# Fitting a minibinder to a flatworm RH1 domain-containing protein

A helical surface that mixes hydrophobic side chains with acidic ones poses an awkward chemical problem: a binder has to cover the greasy parts without stranding charges away from water. The site on this target, an RH1 domain-containing protein from Platyhelminthes, was such a surface.

Target sequence: MSLVGLREPLHPGTPTTSTVHHSATISNALGPPFITVLDVYDVAAAIGKDFETIIDKYGPDSITNLMPKVISVLEELEDYATRFESEDREIITLQAAVERLEAEKNERAEDQSRYEKVQIFNLFSL

Starting 65-residue minibinder: MSEEELKEEFYEKAGEAVKKGAISARRVLRLLRYVLMNPGIPREEAYKEAIEAIDEAMKKAEEKQ

Folding the sequences together gives this model.
């Protein structure tokens, strides 16, 4: 019997404290946490099949007002998915830029060390 | 082909086209709206037209690559 109002089902090992064996989620735990364009398509296809069932049973008038609203919501969801994918690509680009700047900083530090060694050498040759 | 077979072909091709980036999920929805809400043609014929639109988009995407 479930506990009303609680998020913790009474299972051996209490799932909230033993979430490490959620295999599907664990295998993609570090993957993108956001919806993709393909996810939007999967939802759209499922809804489209449901619309056809409703139309076949009740006629097209049954969804005349609903269809444009659903399409509008799915279009907005696709816009969000596209933005998330673009932001992820931008993060990868910025990470690469940071790595390049760190390498340039190291190279400048090495060049400064060589310059200082030359100055010390010149002092000894006076 | 039966209407059911054409419907299954439409969704299969639409999914492939979206996966390859040849057509957007929004475009697929608008094709589906055309098929389901168009009283002027039989649904079987509407599915055939939608499949042709997807096939054309796939062909154009492959030619641009």
């Amino acid at each position: 019997m479930s506990l009303v109002g609680l998020r913790e089902p009474l299972h051996p090992g209490t799932p909230t404290t033993s979430t490490v064996h959620h295999s599907a989620t664990i295998s993609n735990a570090l993957g993108p946490p956001f919806i993709t364009v393909l996810d939007v398509y999967d939802v759209a296809a499922a809804i489209g099949k449901d619309f056809e069932t409703i139309i076949d049973k009740y006629g097209p008038d049954s969804i005349t007002n609903l269809m444009p609203k659903v399409i509008s919501v799915l279009e907005e969801l696709e816009d969000y998915a596209t933005r998330f994918e673009s932001e992820d690509r931008e993060i990868i680009t910025l990470q690469a830029a940071v790595e390049r700047l760190e390498a340039e900083k190291n190279e400048r530090a090495e060049d400064q060390s060589r310059y200082e060694k030359v100055q010390i050498f010149n002092l000894f040759s006076l | 082909m039966s209407e059911e077979e054409l419907k299954e072909e439409f969704y299969e091709k639409a999914g492939e086209a979206v996966k390859k980036g040849a057509i957007s999920a929004r475009r697929v929805l608008r094709l589906l709206r055309y098929v389901l809400m168009n009283p002027g043609i039989p649904r079987e014929e509407a599915y055939k037209e939608a499949i042709e639109a997807i096939d054309e988009a796939m062909k154009k995407a492959e030619e641009k690559q």

All structures and binding effects here came from computer prediction, not from bench experiments. A script chose the mutations, all in the binder, and each round was compared with the working design, the best so far. The starting sequence had no reliable predicted placement on the target.

## Round 1: K19E and K60E

With K19E and K60E, the modelled interaction became much stronger, and this became the working design. The binder now docked, with E19 in helix 1 against target L38, while E60 in helix 3 made no lasting contact. Neither formed a salt bridge, so the contacts left the size of the gain unexplained.

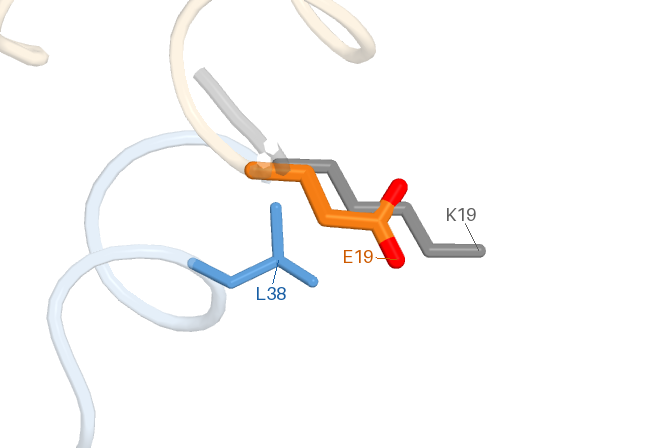
K19E near target L38, with the old side chain gray, the new one orange and target residues blue. Each close-up shows one of several predicted models, with close polar atoms joined by dashes; the text goes by what most predictions agree on, which may be fewer bonds.

## Round 2: Y11F and Y47Q

Y11F with Y47Q made the modelled interaction much weaker, leaving no dependable docking. Y11 had lain against target A45 and K49 and shared a backbone hydrogen bond with target Y41. Y47, in helix 3, had hydrogen-bonded to target E52. Both tyrosine hydroxyls disappeared together, so neither could be blamed alone.

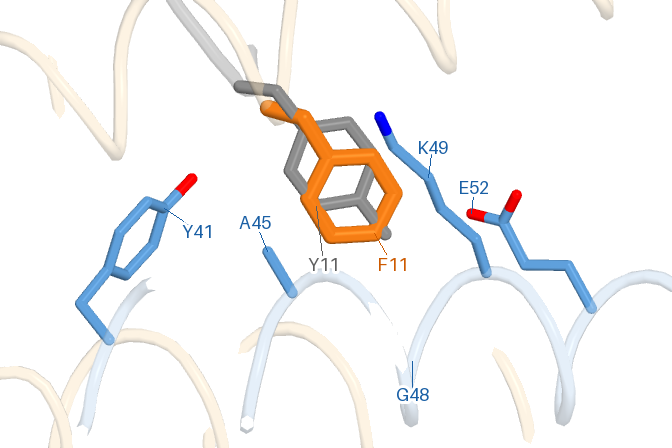
Y11F with target Y41, A45, G48, K49 and E52.

## Round 3: V18L and S24P

V18L and S24P sharply weakened the modelled interaction, and the placement became uncertain. V18 had rested on target Y41, while loop residue S24 only grazed target E78. Leucine may have crowded the ring, or proline may have constrained the loop.

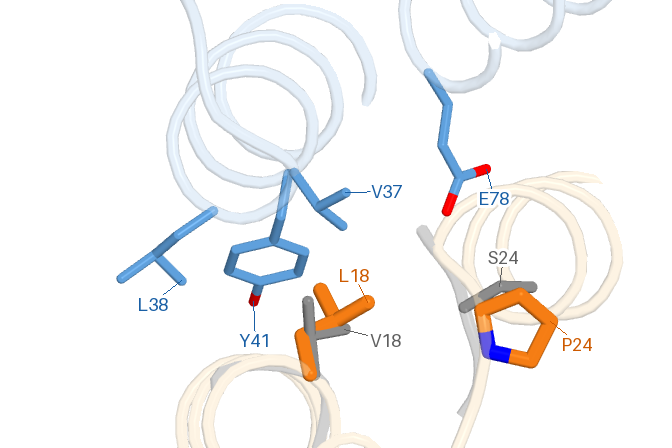
V18L and S24P overlaid on the earlier pose, with target V37, L38, Y41 and E78.

## Round 4: G15I and S24R

The modelled interaction weakened with G15I and S24R. I15 leaned on target Y41 in place of glycine's backbone hydrogen bond, and R24 lay against target E78. Binder A14 lost target Y41, and L29 traded target A44 for M67. Although other hydrophobic contacts appeared, the added bulk seemed to have shifted the fit.

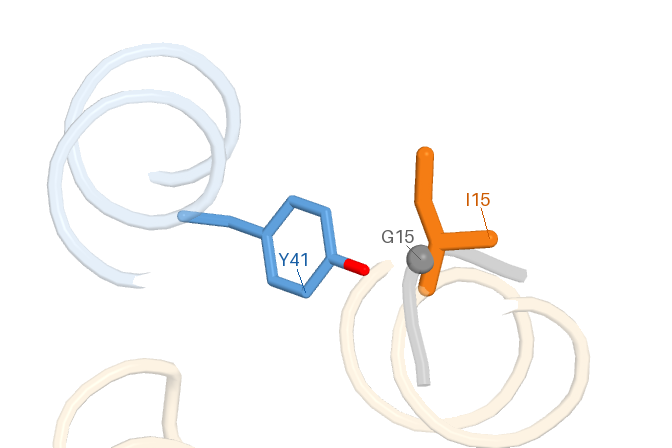
G15I beside target Y41.

## Round 5: A14R and R30A

A14R plus R30A gave a far weaker modelled interaction with no settled pose. A14 had offered target Y41 just a methyl group, so arginine may not have fitted. Alanine at 30, in helix 2, also could not supply the salt bridge to target E75.

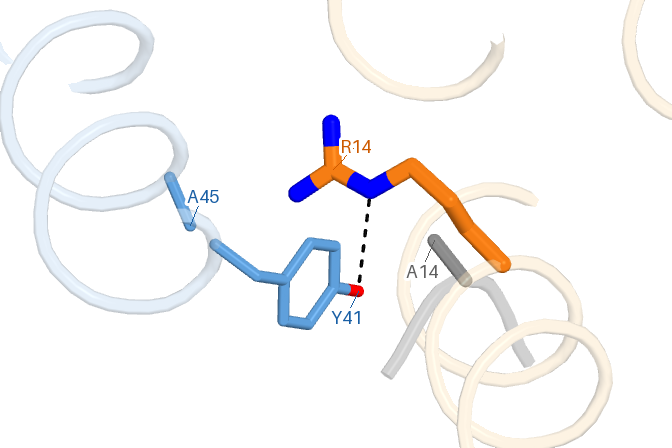
A14R with target Y41 and A45.

## Round 6: S24A and R43Y

After S24A and R43Y, the modelled interaction was much weaker and the docking unreliable. S24 had hardly reached the target, whereas R43 in helix 3 had formed salt bridges with target E52 and D56. Losing that positive charge was the likelier cause, though S24A could have affected the loop.

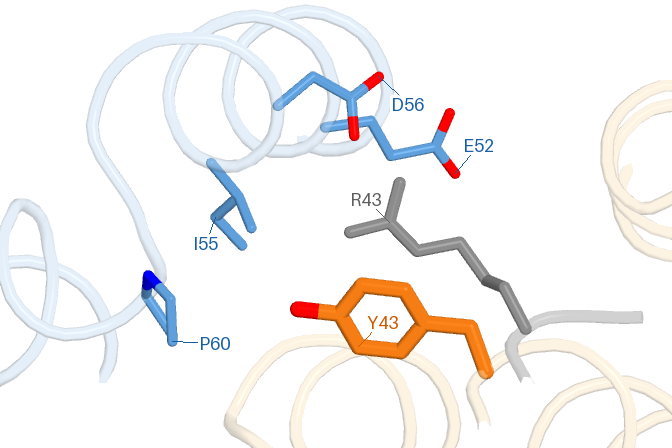
R43Y with target E52, I55, D56 and P60.

## Round 7: A14M and E19A

Combining A14M and E19A greatly weakened the modelled interaction, and no clear pose remained. Methionine added bulk where alanine had met target Y41, while E19A shortened the side chain touching target L38. Either could have unsettled helix 1.

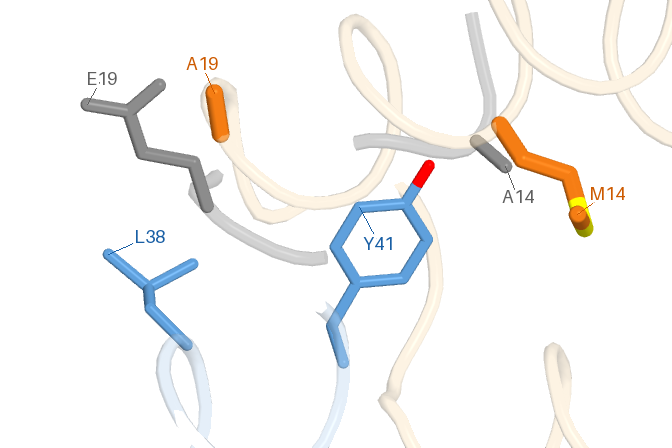
A14M and E19A with target L38 and Y41.

## Round 8: A14L and E19D

A14L with E19D left the modelled interaction far weaker, without a trustworthy placement. Aspartate preserved the negative charge near target L38, but it is shorter than glutamate and less comfortable in a helix. Leucine meanwhile enlarged position 14 beside target Y41, so the value of that charge stayed unresolved.

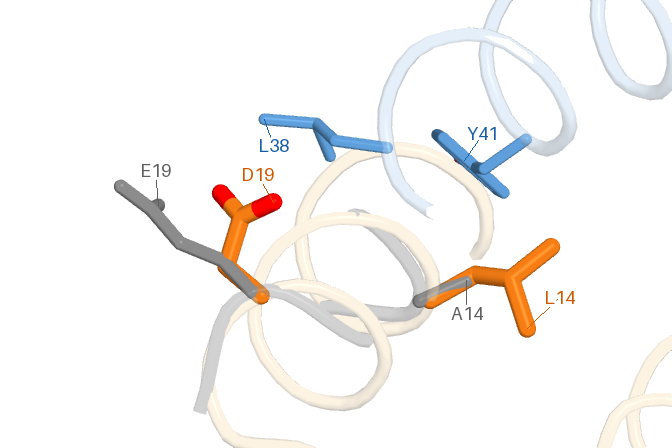
E19D and A14L overlaid on the earlier pose, with target L38 and Y41.

## Round 9: L36I and R43F

The modelled interaction grew much weaker with L36I and R43F, and the binder lost its defined position. L36 in helix 2 had touched target E52, I55 and M67, and isoleucine's branching near the backbone may have altered that fit. Phenylalanine could not replace R43's salt bridges.

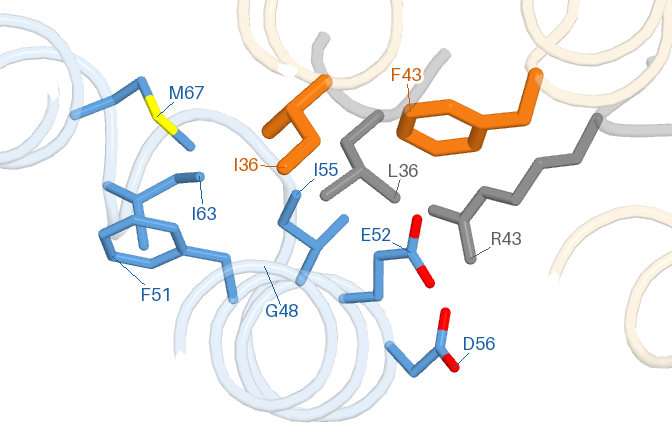
L36I and R43F with target G48, F51, E52, I55, D56, I63 and M67.

## Round 10: R33Q and L36I

R33Q and L36I weakened the modelled interaction. Q33 kept arginine's contacts with target M67 and I71, but I36 exchanged target M67 for G48. Binder R43 also lost its salt bridge to target E52. A new hydrogen bond from Y11 to that glutamate, and relief from binder E3's nearby negative charge, apparently did not compensate.

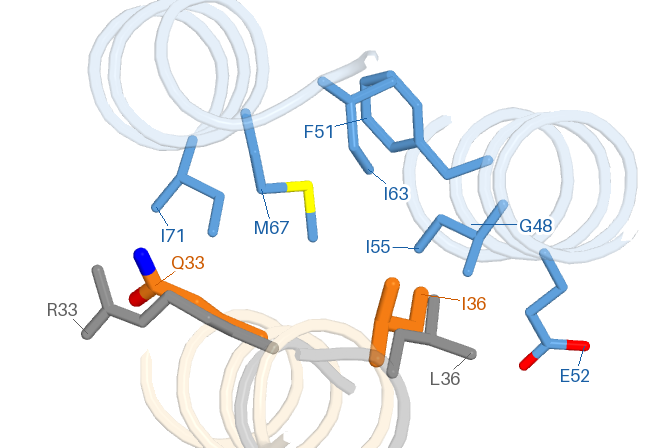
L36I and R33Q with target G48, F51, E52, I55, I63, M67 and I71.

## Round 11: A14L and V28T

A much weaker modelled interaction followed A14L and V28T, with no convincing docking. A14 in helix 1 and V28 in helix 2 had both touched target Y41. Threonine resembles valine in shape but would bring a hydroxyl to this nonpolar contact. Every enlargement of A14 so far had fared badly, suggesting limited room, though each had a companion mutation.

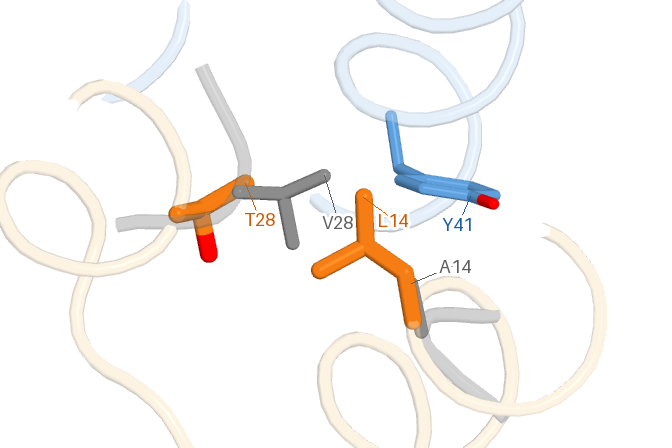
V28T and A14L overlaid on the earlier pose, beside target Y41.

## Round 12: K7Y and L36R

K7Y and L36R made the modelled interaction far weaker and the pose indeterminate. Tyrosine could not reproduce the salt bridge between K7, in helix 1, and target E52. Arginine at 36 introduced a charge where leucine had met target I55 and M67, probably an expensive place to bury one.

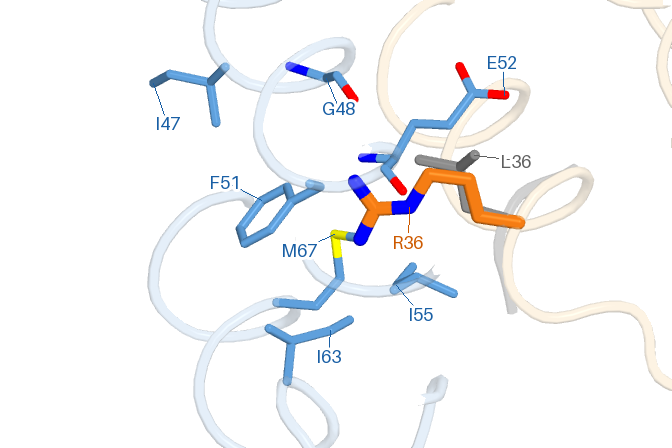
L36R overlaid on the earlier pose, with target I47, G48, F51, E52, I55, I63 and M67.

## Round 13: V18L and R30K

Though chemically conservative, V18L and R30K weakened the modelled interaction greatly, and the docking dissolved. Lysine kept the charge that had paired with target E75 but had less reach. This second setback involving V18L pointed toward crowding at target Y41, without proving it.

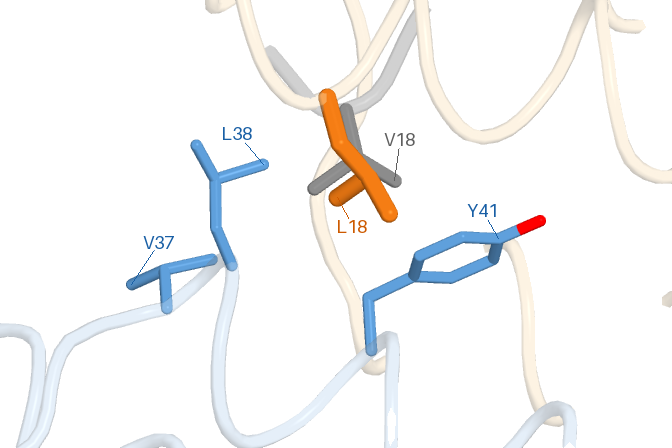
V18L with target V37, L38 and Y41.

## Round 14: R26N and R43L

With R26N and R43L, the modelled interaction was weaker. N26, in helix 2, retained the contact with target E75 and the backbone hydrogen bond to target E78, but lost the salt bridge to E78. L43 no longer engaged the target consistently. The missing charge pairs plausibly explained the decline.

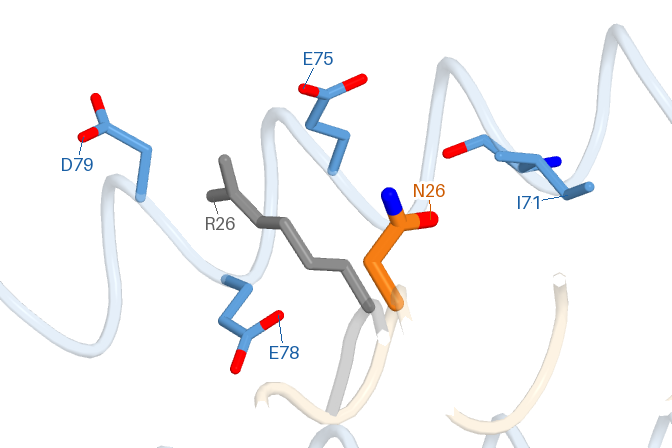
R26N with target I71, E75, E78 and D79.

## Round 15: R26Y and R43K

R26Y and R43K produced a weaker modelled interaction. K43 preserved the salt bridges to target E52 and D56, though not arginine's close packing against E52. Y26 could not pair with the charge on target E78, and binder R30 lost its bridge to target E75. Keeping a positive charge at 43 was not enough in this combination.

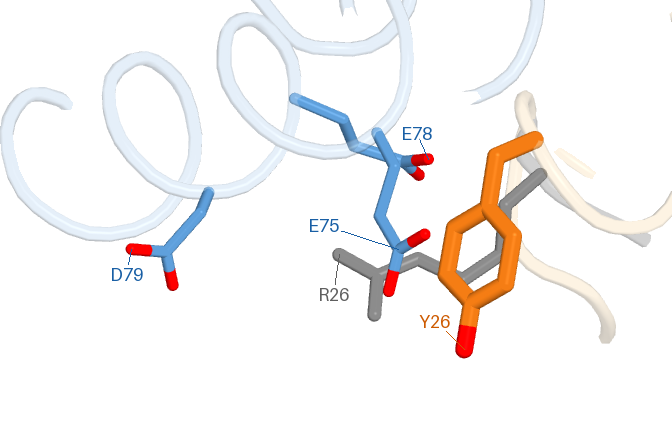
R26Y with target E75, E78 and D79.

## Round 16: K7N and S24T

The modelled interaction became weaker with K7N and S24T. T24 brushed target E78 much as serine had. N7 swapped a salt bridge to target E52 for a hydrogen bond, and R43 lost its own bridge there. Y11 gained a hydrogen bond to that glutamate, but neutral donors seemed poor substitutes for charged ones.

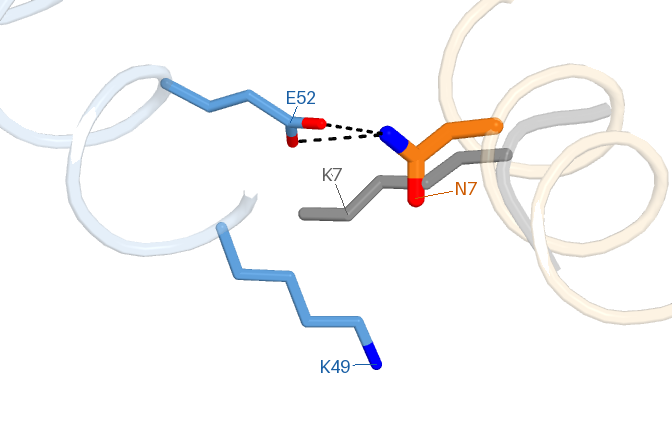
K7N with target K49 and E52.

## Round 17: K7R and L29I

K7R and L29I strengthened the modelled interaction, and both entered the working design. R7 maintained the salt bridge to target E52, while I29 in helix 2 met target A44, I71 and L74, as leucine had. The unchanged partners offered no explanation, although finer shape or hydrogen-bond geometry may have helped.

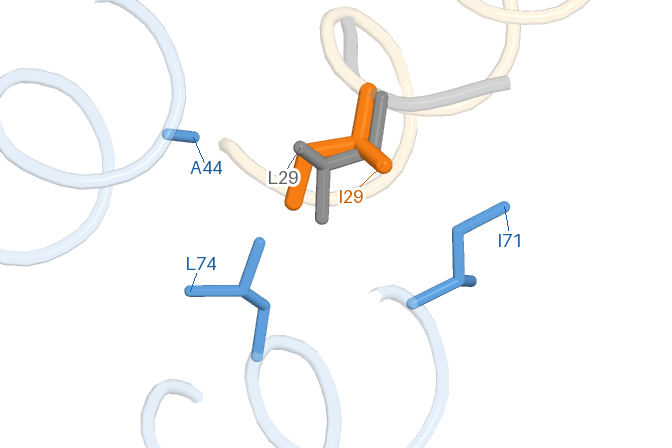
L29I with target A44, I71 and L74.

## Round 18: E3L and R33D

A stronger modelled interaction came from E3L and R33D, and both were kept. L3, in helix 1, made no lasting contact but removed a negative charge near target E52. D33 still touched target I71, and binder Y47 gained packing against target E52. Reduced repulsion was a plausible cause, though that repulsion had also vanished in some weaker variants, and neither mutation was tested alone.

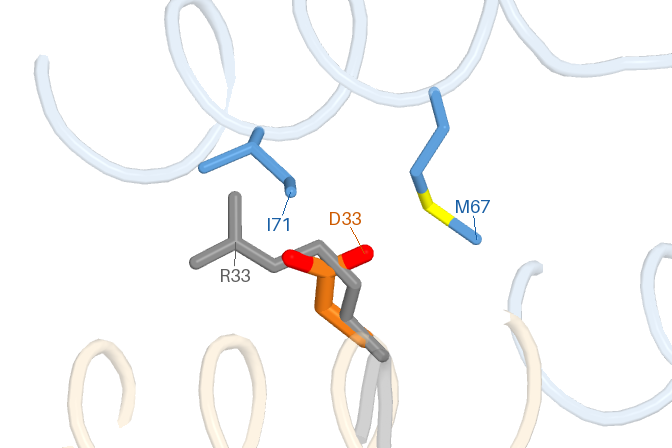
R33D with target M67 and I71.

## The resulting design

The best design carried E3L, K7R, K19E, L29I, R33D and K60E. Its modelled interaction was much stronger than the starting one, with a confidently predicted interface.

Final sequence: MSLEELREEFYEKAGEAVEKGAISARRVIRLLDYVLMNPGIPREEAYKEAIEAIDEAMKEAEEKQ

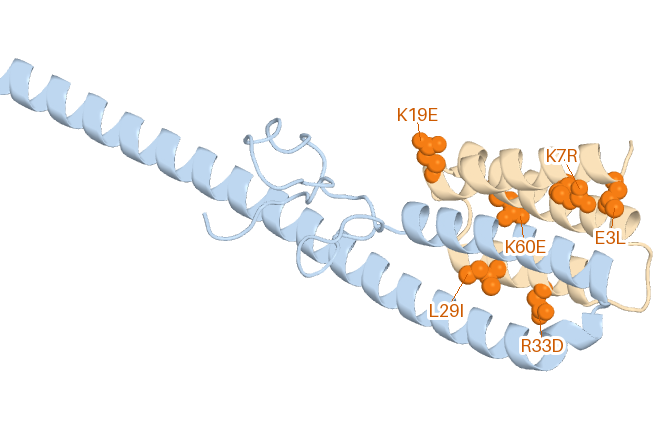
The whole final complex, with the target pale blue, the binder pale orange and the side chains that differ from the start as orange spheres.

## What this target wanted

The predictions favored a close fit around target Y41, built from binder Y11, small A14, G15 and A25, and valines at 18 and 28, with E19 against neighboring target L38. Helix 2 needed hydrophobic side chains: I29 against target A44, I71 and L74, L36 against target I55, and M37 against target P60, I63 and M67.

At the acidic patches, the predictions favored positive partners. Binder R7 and R43 paired with target E52, supported by Y47's hydrogen bond, and R43 also reached target D56. R26 and R30 paired with target E75, and R26 reached target D79 as well.

The changes to avoid appeared to be extra bulk at binder positions 14, 15 and 18, neutral residues at 7, 26, 30 and 43, and replacement of L36. An acid at position 3 may also have been a liability. Because mutations always came in pairs, these preferences remained inferences.